Designing a minibinder against sirohydrochlorin cobaltochelatase

A methionine on a loop of the target, sirohydrochlorin cobaltochelatase from Betaproteobacteria, lends its long, flexible side chain to a largely hydrophobic site bordered by helices. Facing it is a three-helix minibinder of 63 residues. All structures and binding effects described here come from computation, and none has been measured.

Target sequence, possibly one domain of the protein: MHGIVLFAHGARDPEWARPFEAIRDRVRSSRPECPIALAYLEIMSPGLEEAIDAVIGEGASSITVFPLFMAQGGHLKQDLPRILDAIRAQRKHVPISLETSVGEVPELLDAISTWVLNRVD

Starting binder: SDDESEEGKIIKALLAGLDPEEKVEFLNQMLERNGKPPIEADPSEYADTSPEELLAALRSMLQ

Predicted complex (target, then binder):
């Protein structure tokens, strides 16, 4: 089975996380065969390592991590590959891939543009 | 207001953690993507800008 880990920043306000929970639920509905977890960098649980272990425990034989961050020049962009390498070192039998952060995805930028231009606030 | 779309909520949540420099970077990334020249703004002008206000500013710049 292929495991999916969605990785978001975390915040004090639980309402901040609800859109990310909605993304997880939509992905789960579309890929019910794939173990999936939503992980957080800080403040909220589970953290990245715990979420990876949860999807392995559900039978994942490979994992893709999807970073859900808008920041383009944040320290996390530079640090996330290193953080993930430390996690990989303890789980050598399960390949773990890291995707480009959602903030770098051209389709997202186009969707933001369309959303802004077509909406009245 | 409850007229917010799921997309709008996701976009705002992604913007919520940006510092002032990252807010200007976001605006310029979006302007470039849409064929507009970058702004030259002091990031401090955006220190207290909410995600909603940031998106409203972007909308004004794209029109």
């Amino acid at each position: 089975m292929h495991g999916i880990v969605l990785f978001a920043h975390g915040a004090r306000d639980p309402e901040w996380a609800r859109p990310f929970e909605a993304i997880r639920d939509r992905v789960r509905s579309s890929r019910p065969e794939c173990p999936i977890a939503l992980a957080y960098l800080e403040i909220m649980s589970p953290g990245l390592e715990e979420a990876i272990d949860a999807v392995i425990g559900e039978g994942a034989s490979s994992i893709t991590v999807f970073p859900l961050f808008m920041a383009q020049g944040g320290h996390l962009k530079q640090d996330l590959p290193r953080i993930l390498d430390a996690i990989r070192a303890q789980r050598k039998h399960v390949p773990i891939s890291l995707e480009t952060s959602v903030g770098e995805v051209p389709e997202l930028l186009d969707a933001i543009s369309t959303w802004v231009l077509n909406r009245v606030d | 207001s409850d007229d917010e779309s799921e997309e709008g909520k996701i976009i705002k949540a992604l913007l919520a953690g940006l510092d002032p420099e990252e807010k200007v970077e976001f605006l310029n990334q979006m302007l470039e993507r849409n064929g507009k020249p970058p702004i030259e703004a002091d990031p401090s002008e955006y220190a207290d800008t909410s995600p909603e206000e940031l998106l409203a500013a972007l909308r004004s710049m794209l029109q």

At the outset, the binder's first helix lies against target residues including F20 and the methionine, M70. Its second helix runs from M70 to L109 and S113, and its third meets W115 through R119. Each mutant is compared with the parent sequence, meaning the best design so far.

What happens with I to F at position 10 and R to Q at position 59? Predicted binding is essentially unchanged, and neither substitution is kept. In the first helix, the new ring retains the isoleucine's contacts with target P19 and I23 and also reaches F20. In the third, glutamine hydrogen-bonds to the target backbone at V116 as well as R119. Binder S5, however, loses its hydrogen bond to target W115, so gains and losses may cancel.

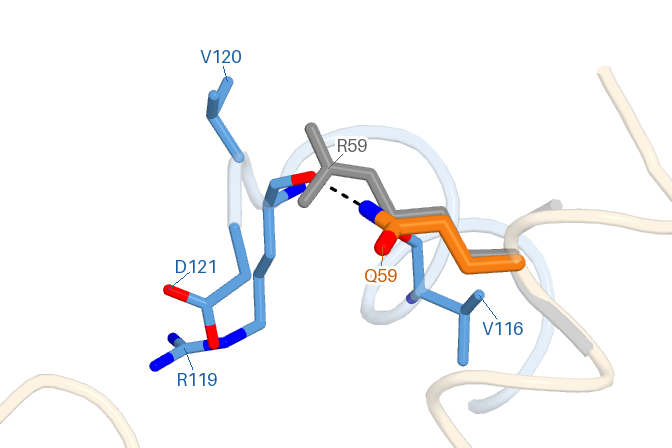
R to Q at position 59 near target V116, R119 and V120, with the old side chain gray, the new one orange and target residues blue. In every panel, a dashed line is a polar contact in that particular model; only those that persist from model to model count as bonds in the text.

How does A to L at position 13 fare? This mutant is predicted to bind far worse and is discarded. The first-helix alanine nestles against target P19 and F20 and forms a backbone hydrogen bond to W16. With leucine, the binder cannot be placed reliably, so crowding of this close approach is a plausible but unconfirmed cause.

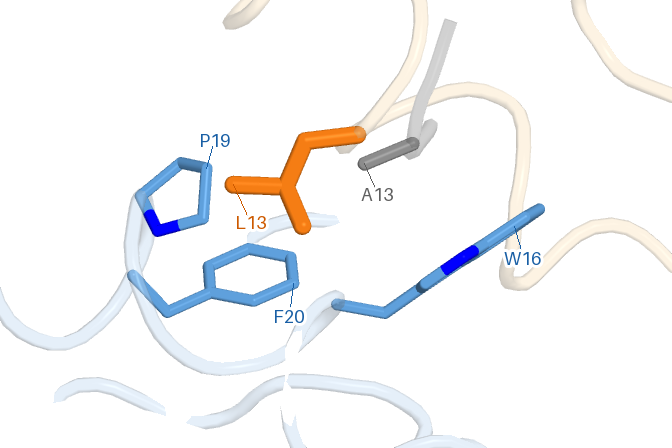
A to L at position 13, with target W16, P19 and F20.

What does R to N at position 33 do? It is predicted to be beneficial and enters the parent sequence. The second-helix arginine lies against target P106 and forms a salt bridge with D110, whereas asparagine rests against L109 and hydrogen-bonds to D110. A short amide may satisfy the acid with less loss of side-chain freedom. Elsewhere, binder L62 gains contact with target S113, while binder F26 loses target I112.

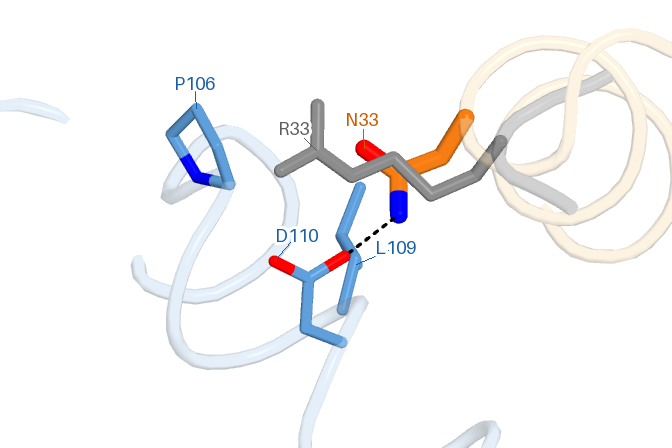
R to N at position 33, with target P106, L109 and D110.

What about D to P at position 2? The substitution is predicted to be neutral and is not retained. Neither residue makes lasting contact with the target from this loop at the binder's N terminus, which probably explains why removing a charge and stiffening the backbone matter so little.

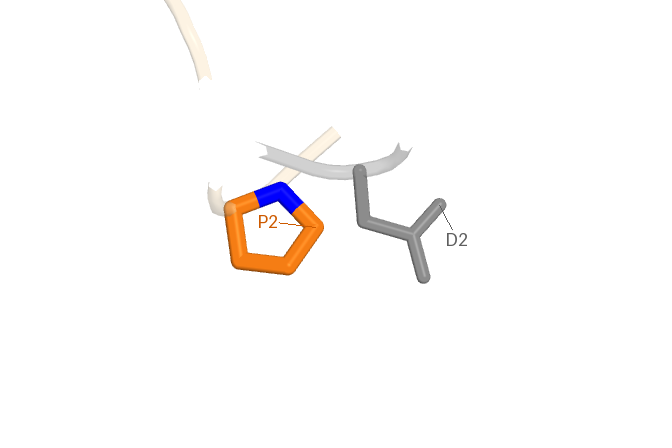
D to P at position 2, with the old binder overlaid on the new pose and no target residue near enough to show.

And Q to E at position 63? Predicted binding stays about the same, so glutamine remains. Both side chains only graze target L117 from the binder's C terminus, where the added negative charge has no evident partner.

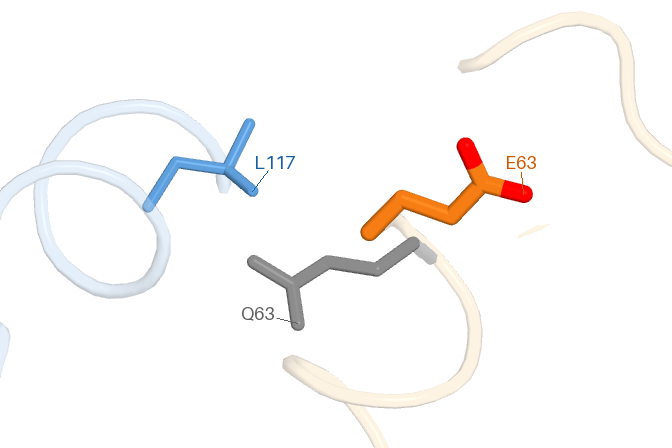
Q to E at position 63, beside target L117.

What follows from E to A at position 25 with R to D at position 59? The mutant comes out behind in the prediction and is dropped. In the second helix, glutamate lies against target A71 and hydrogen-bonds to the backbone of G73, and alanine does neither. At position 59, aspartate touches target V116 as arginine does in this parent sequence, but reverses the charge. The lost hold on the target loop is a likely cause, though the two effects cannot be separated.

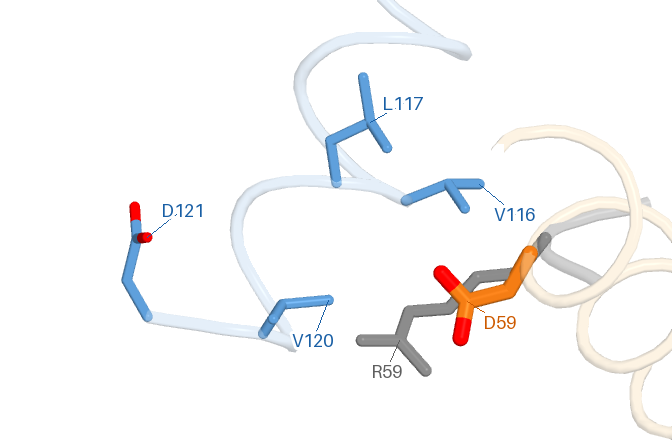
R to D at position 59, with target V116, L117, V120 and D121.

How does the binder respond to L to T at position 62? Predicted binding is greatly reduced, and leucine stays. From the third helix, leucine covers target S113 and L117, while the shorter, more polar threonine merely brushes L117. The second helix gains contacts with target L109, I112 and S113, though binder E25 slips off target A71. Those gains apparently cannot replace the leucine's hydrophobic fit.

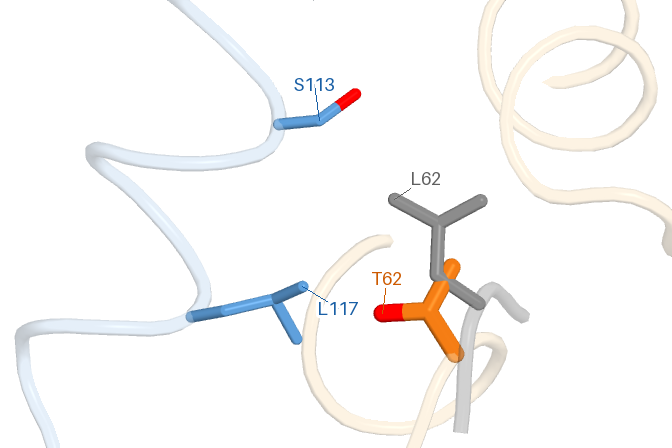
L to T at position 62, with target S113 and L117.

What of L to M at position 62 together with Q to E at position 63? The pair is predicted to bind worse and is set aside. Methionine preserves the contacts with target S113 and L117, and the terminal glutamate skims V120 instead of L117. Since that glutamate is predicted to be neutral alone, methionine is the likelier cause. The contacts do not explain the loss, but leucine's branched, less flexible shape may fit better.

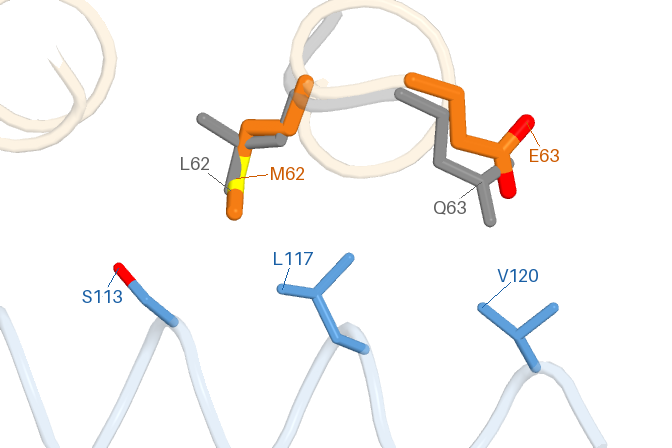
L to M at position 62 and Q to E at position 63, with target S113, L117 and V120.

What results from N to F at position 34 and L to W at position 55? This mutant falls far behind in the prediction and is rejected. In the parent sequence, the second-helix asparagine hydrogen-bonds to target S113, and the third-helix leucine lightly touches W115 and V116. The mutant yields no trustworthy binding arrangement. Phenylalanine cannot make that hydrogen bond, and either large ring might crowd the interface or the binder's own core.

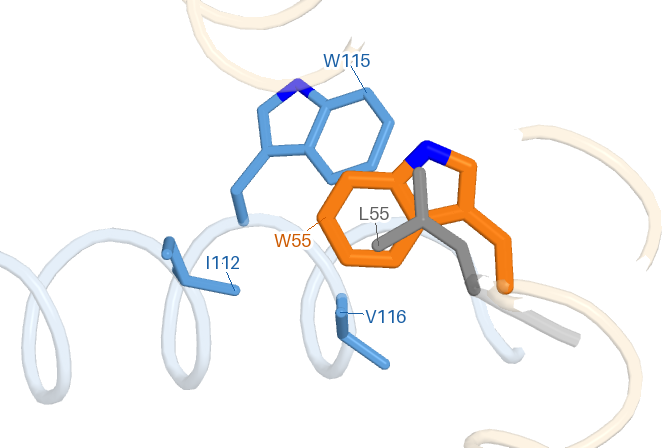
L to W at position 55, with target I112, W115 and V116.

Where do F to L at position 26 and Q to Y at position 63 lead? Together they are predicted to be strongly deleterious, and neither is kept. The second-helix phenylalanine presses against target M70, which leucine scarcely reaches. The terminal tyrosine makes only glancing contact with target L117 and V120. Aromatic rings pair well with methionine sulfur, so losing the phenylalanine may be the main cost, although it is not tested alone.

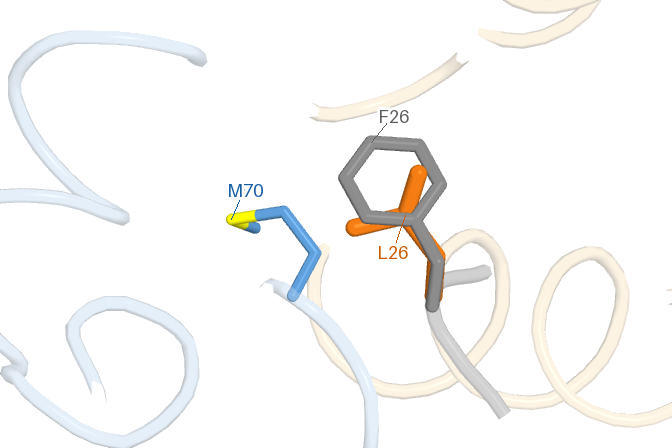
F to L at position 26, beside target M70.

What is the effect of A to P at position 13? Predicted binding drops sharply, and alanine is retained. Proline touches target W16 and F20 but gives up the contact with P19 and the backbone hydrogen bond to W16. It also tends to distort helices. Taken with the leucine mutant, this suggests that the position needs a small residue with ordinary helical geometry.

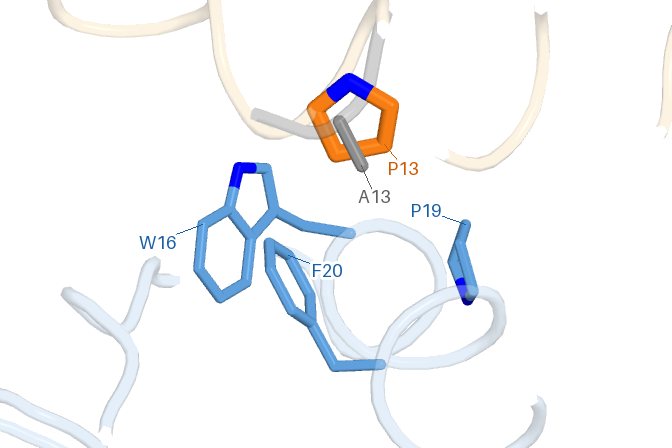
A to P at position 13, with target W16, P19 and F20.

How do Q to I at position 29 and R to G at position 59 perform? The mutant comes out ahead in the prediction, and both substitutions join N33 in the parent sequence. In the second helix, glutamine only skirts target M70, G103 and L109, whereas isoleucine settles against L109, a natural hydrophobic match. Glycine gives up the arginine's contact with target V116, leaving faint brushes with V116 and V120. The isoleucine offers the simpler explanation, but neither substitution is isolated.

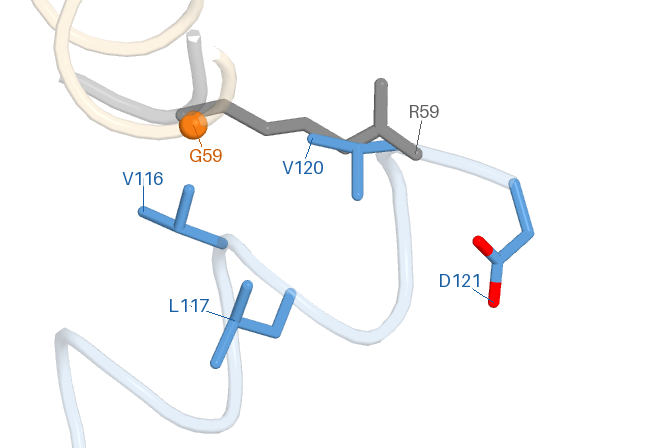
R to G at position 59, with target V116, L117, V120 and D121.

What comes of G to P at position 17? Predicted binding is improved, and the proline is carried forward. In the loop between the binder's first two helices, glycine has no persistent contact with the target, while the proline ring rests against target H9. Besides adding nonpolar surface, proline may hold this loop in a shape suited to binding.

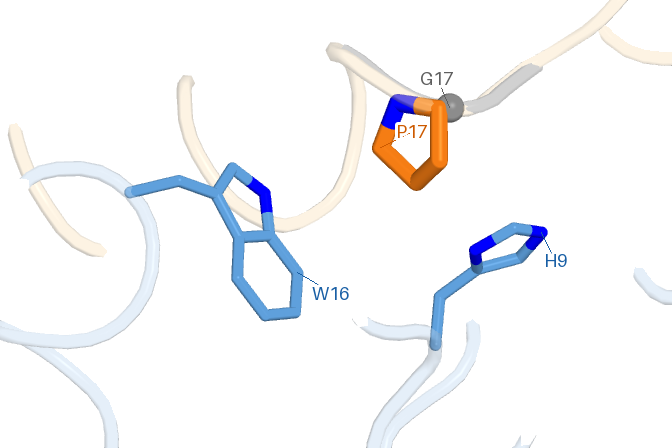
G to P at position 17, with target H9 and W16.

What happens with L to M at position 14 and L to F at position 15? The mutant is predicted to bind much worse, so both first-helix leucines stay. At position 14, methionine keeps target F20 and M70 but trades L68 for V102. At position 15, phenylalanine meets target M70 just as leucine does. Such similar contacts do not account for so large a loss, which may reflect a poorer shape match at either position.

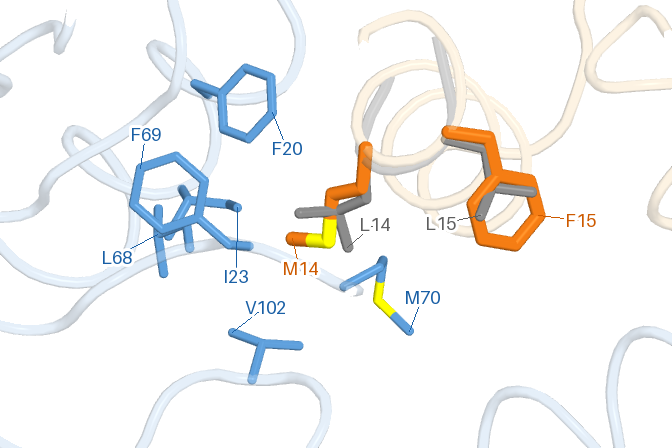
L to M at position 14 and L to F at position 15, with target F20, L68, M70 and V102 among the residues shown.

How about L to M at position 18? The prediction shows no real change in binding, and the parent sequence stands. This loop leucine leans on target A71, and methionine touches it more faintly, while binder K9 gains contact with target P19. The position seems to tolerate another nonpolar side chain of similar size.

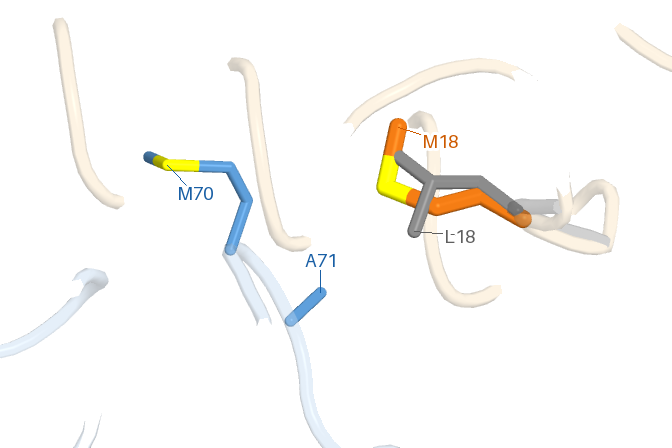
L to M at position 18, with target M70 and A71.

What does E to K at position 22 bring? It is predicted to be neutral and is not adopted. Both side chains reach target A71 from the second helix, and lysine also meets Q72. Neither forms a salt bridge with the target, so the contact probably relies on their carbon chains more than their charge.

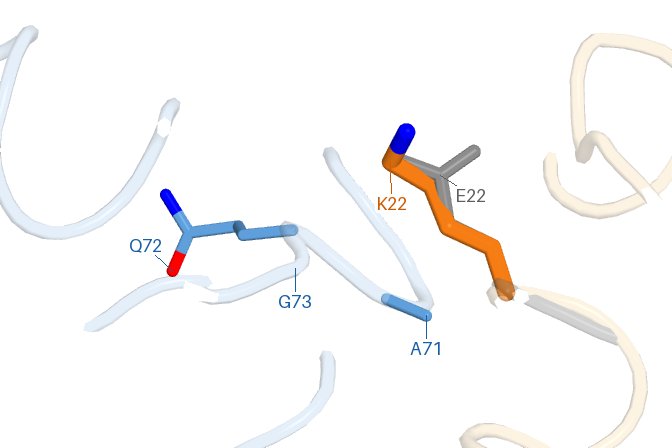
E to K at position 22, with target A71, Q72 and G73.

What is the outcome of K to R at position 9 with L to D at position 18? Predicted binding is reduced, and both substitutions are dropped. In the first helix, lysine and arginine alike only graze target P19. In the loop, aspartate loses the leucine's contact with target A71. Given that methionine is tolerated there, placing a short, charged side chain at a nonpolar contact is the more probable cause.

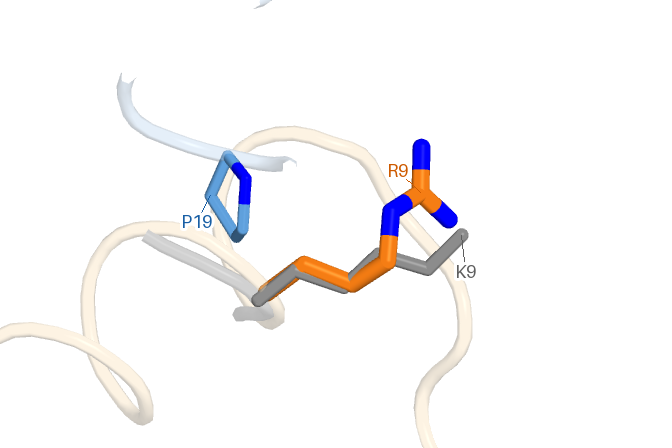
K to R at position 9, beside target P19.

The best design overall carries G to P at position 17, Q to I at position 29, R to N at position 33 and R to G at position 59. It is predicted to bind far better than the starting binder, and its interface is modelled with confidence.

Final binder: SDDESEEGKIIKALLAPLDPEEKVEFLNIMLENNGKPPIEADPSEYADTSPEELLAALGSMLQ

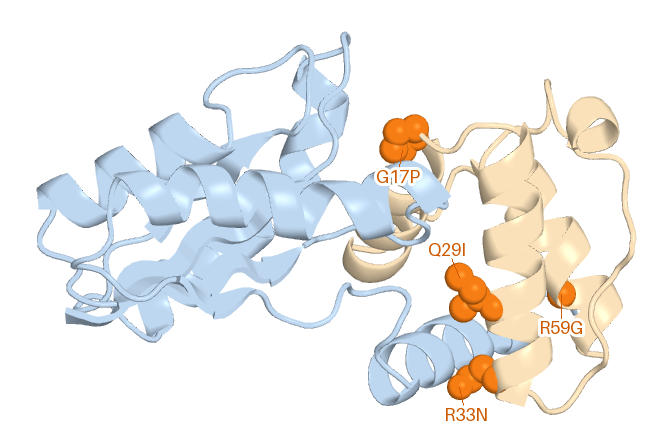
The final complex, with the target pale blue, the binder pale orange and side chains that differ from the start as orange spheres.

What does this target want from a binder? The predictions favor closely fitted hydrophobic side chains. Binder L14, L15 and F26 surround target M70, and binder L62 covers target S113 and L117. Binder A13 suits the close approach to target W16, P19 and F20. Proline is favored at position 17 beside target H9, and nonpolar residues appear to suit positions 18 and 29, against target A71 and L109.

Among polar contacts, the predictions favor asparagine over arginine at position 33, facing target D110. Binder E25 and N34, which hydrogen-bond to target G73 and S113, also look worth keeping, though they are altered only in paired substitutions. Positions 2, 22 and 63 each tolerate a change in charge.

The predictions disfavor leucine or proline at position 13 and threonine at position 62. Paired substitutions also argue, less directly, against methionine at 62, aspartate at 18, a smaller side chain at 26, large rings at 34 and 55, and reshaping the leucines at 14 and 15.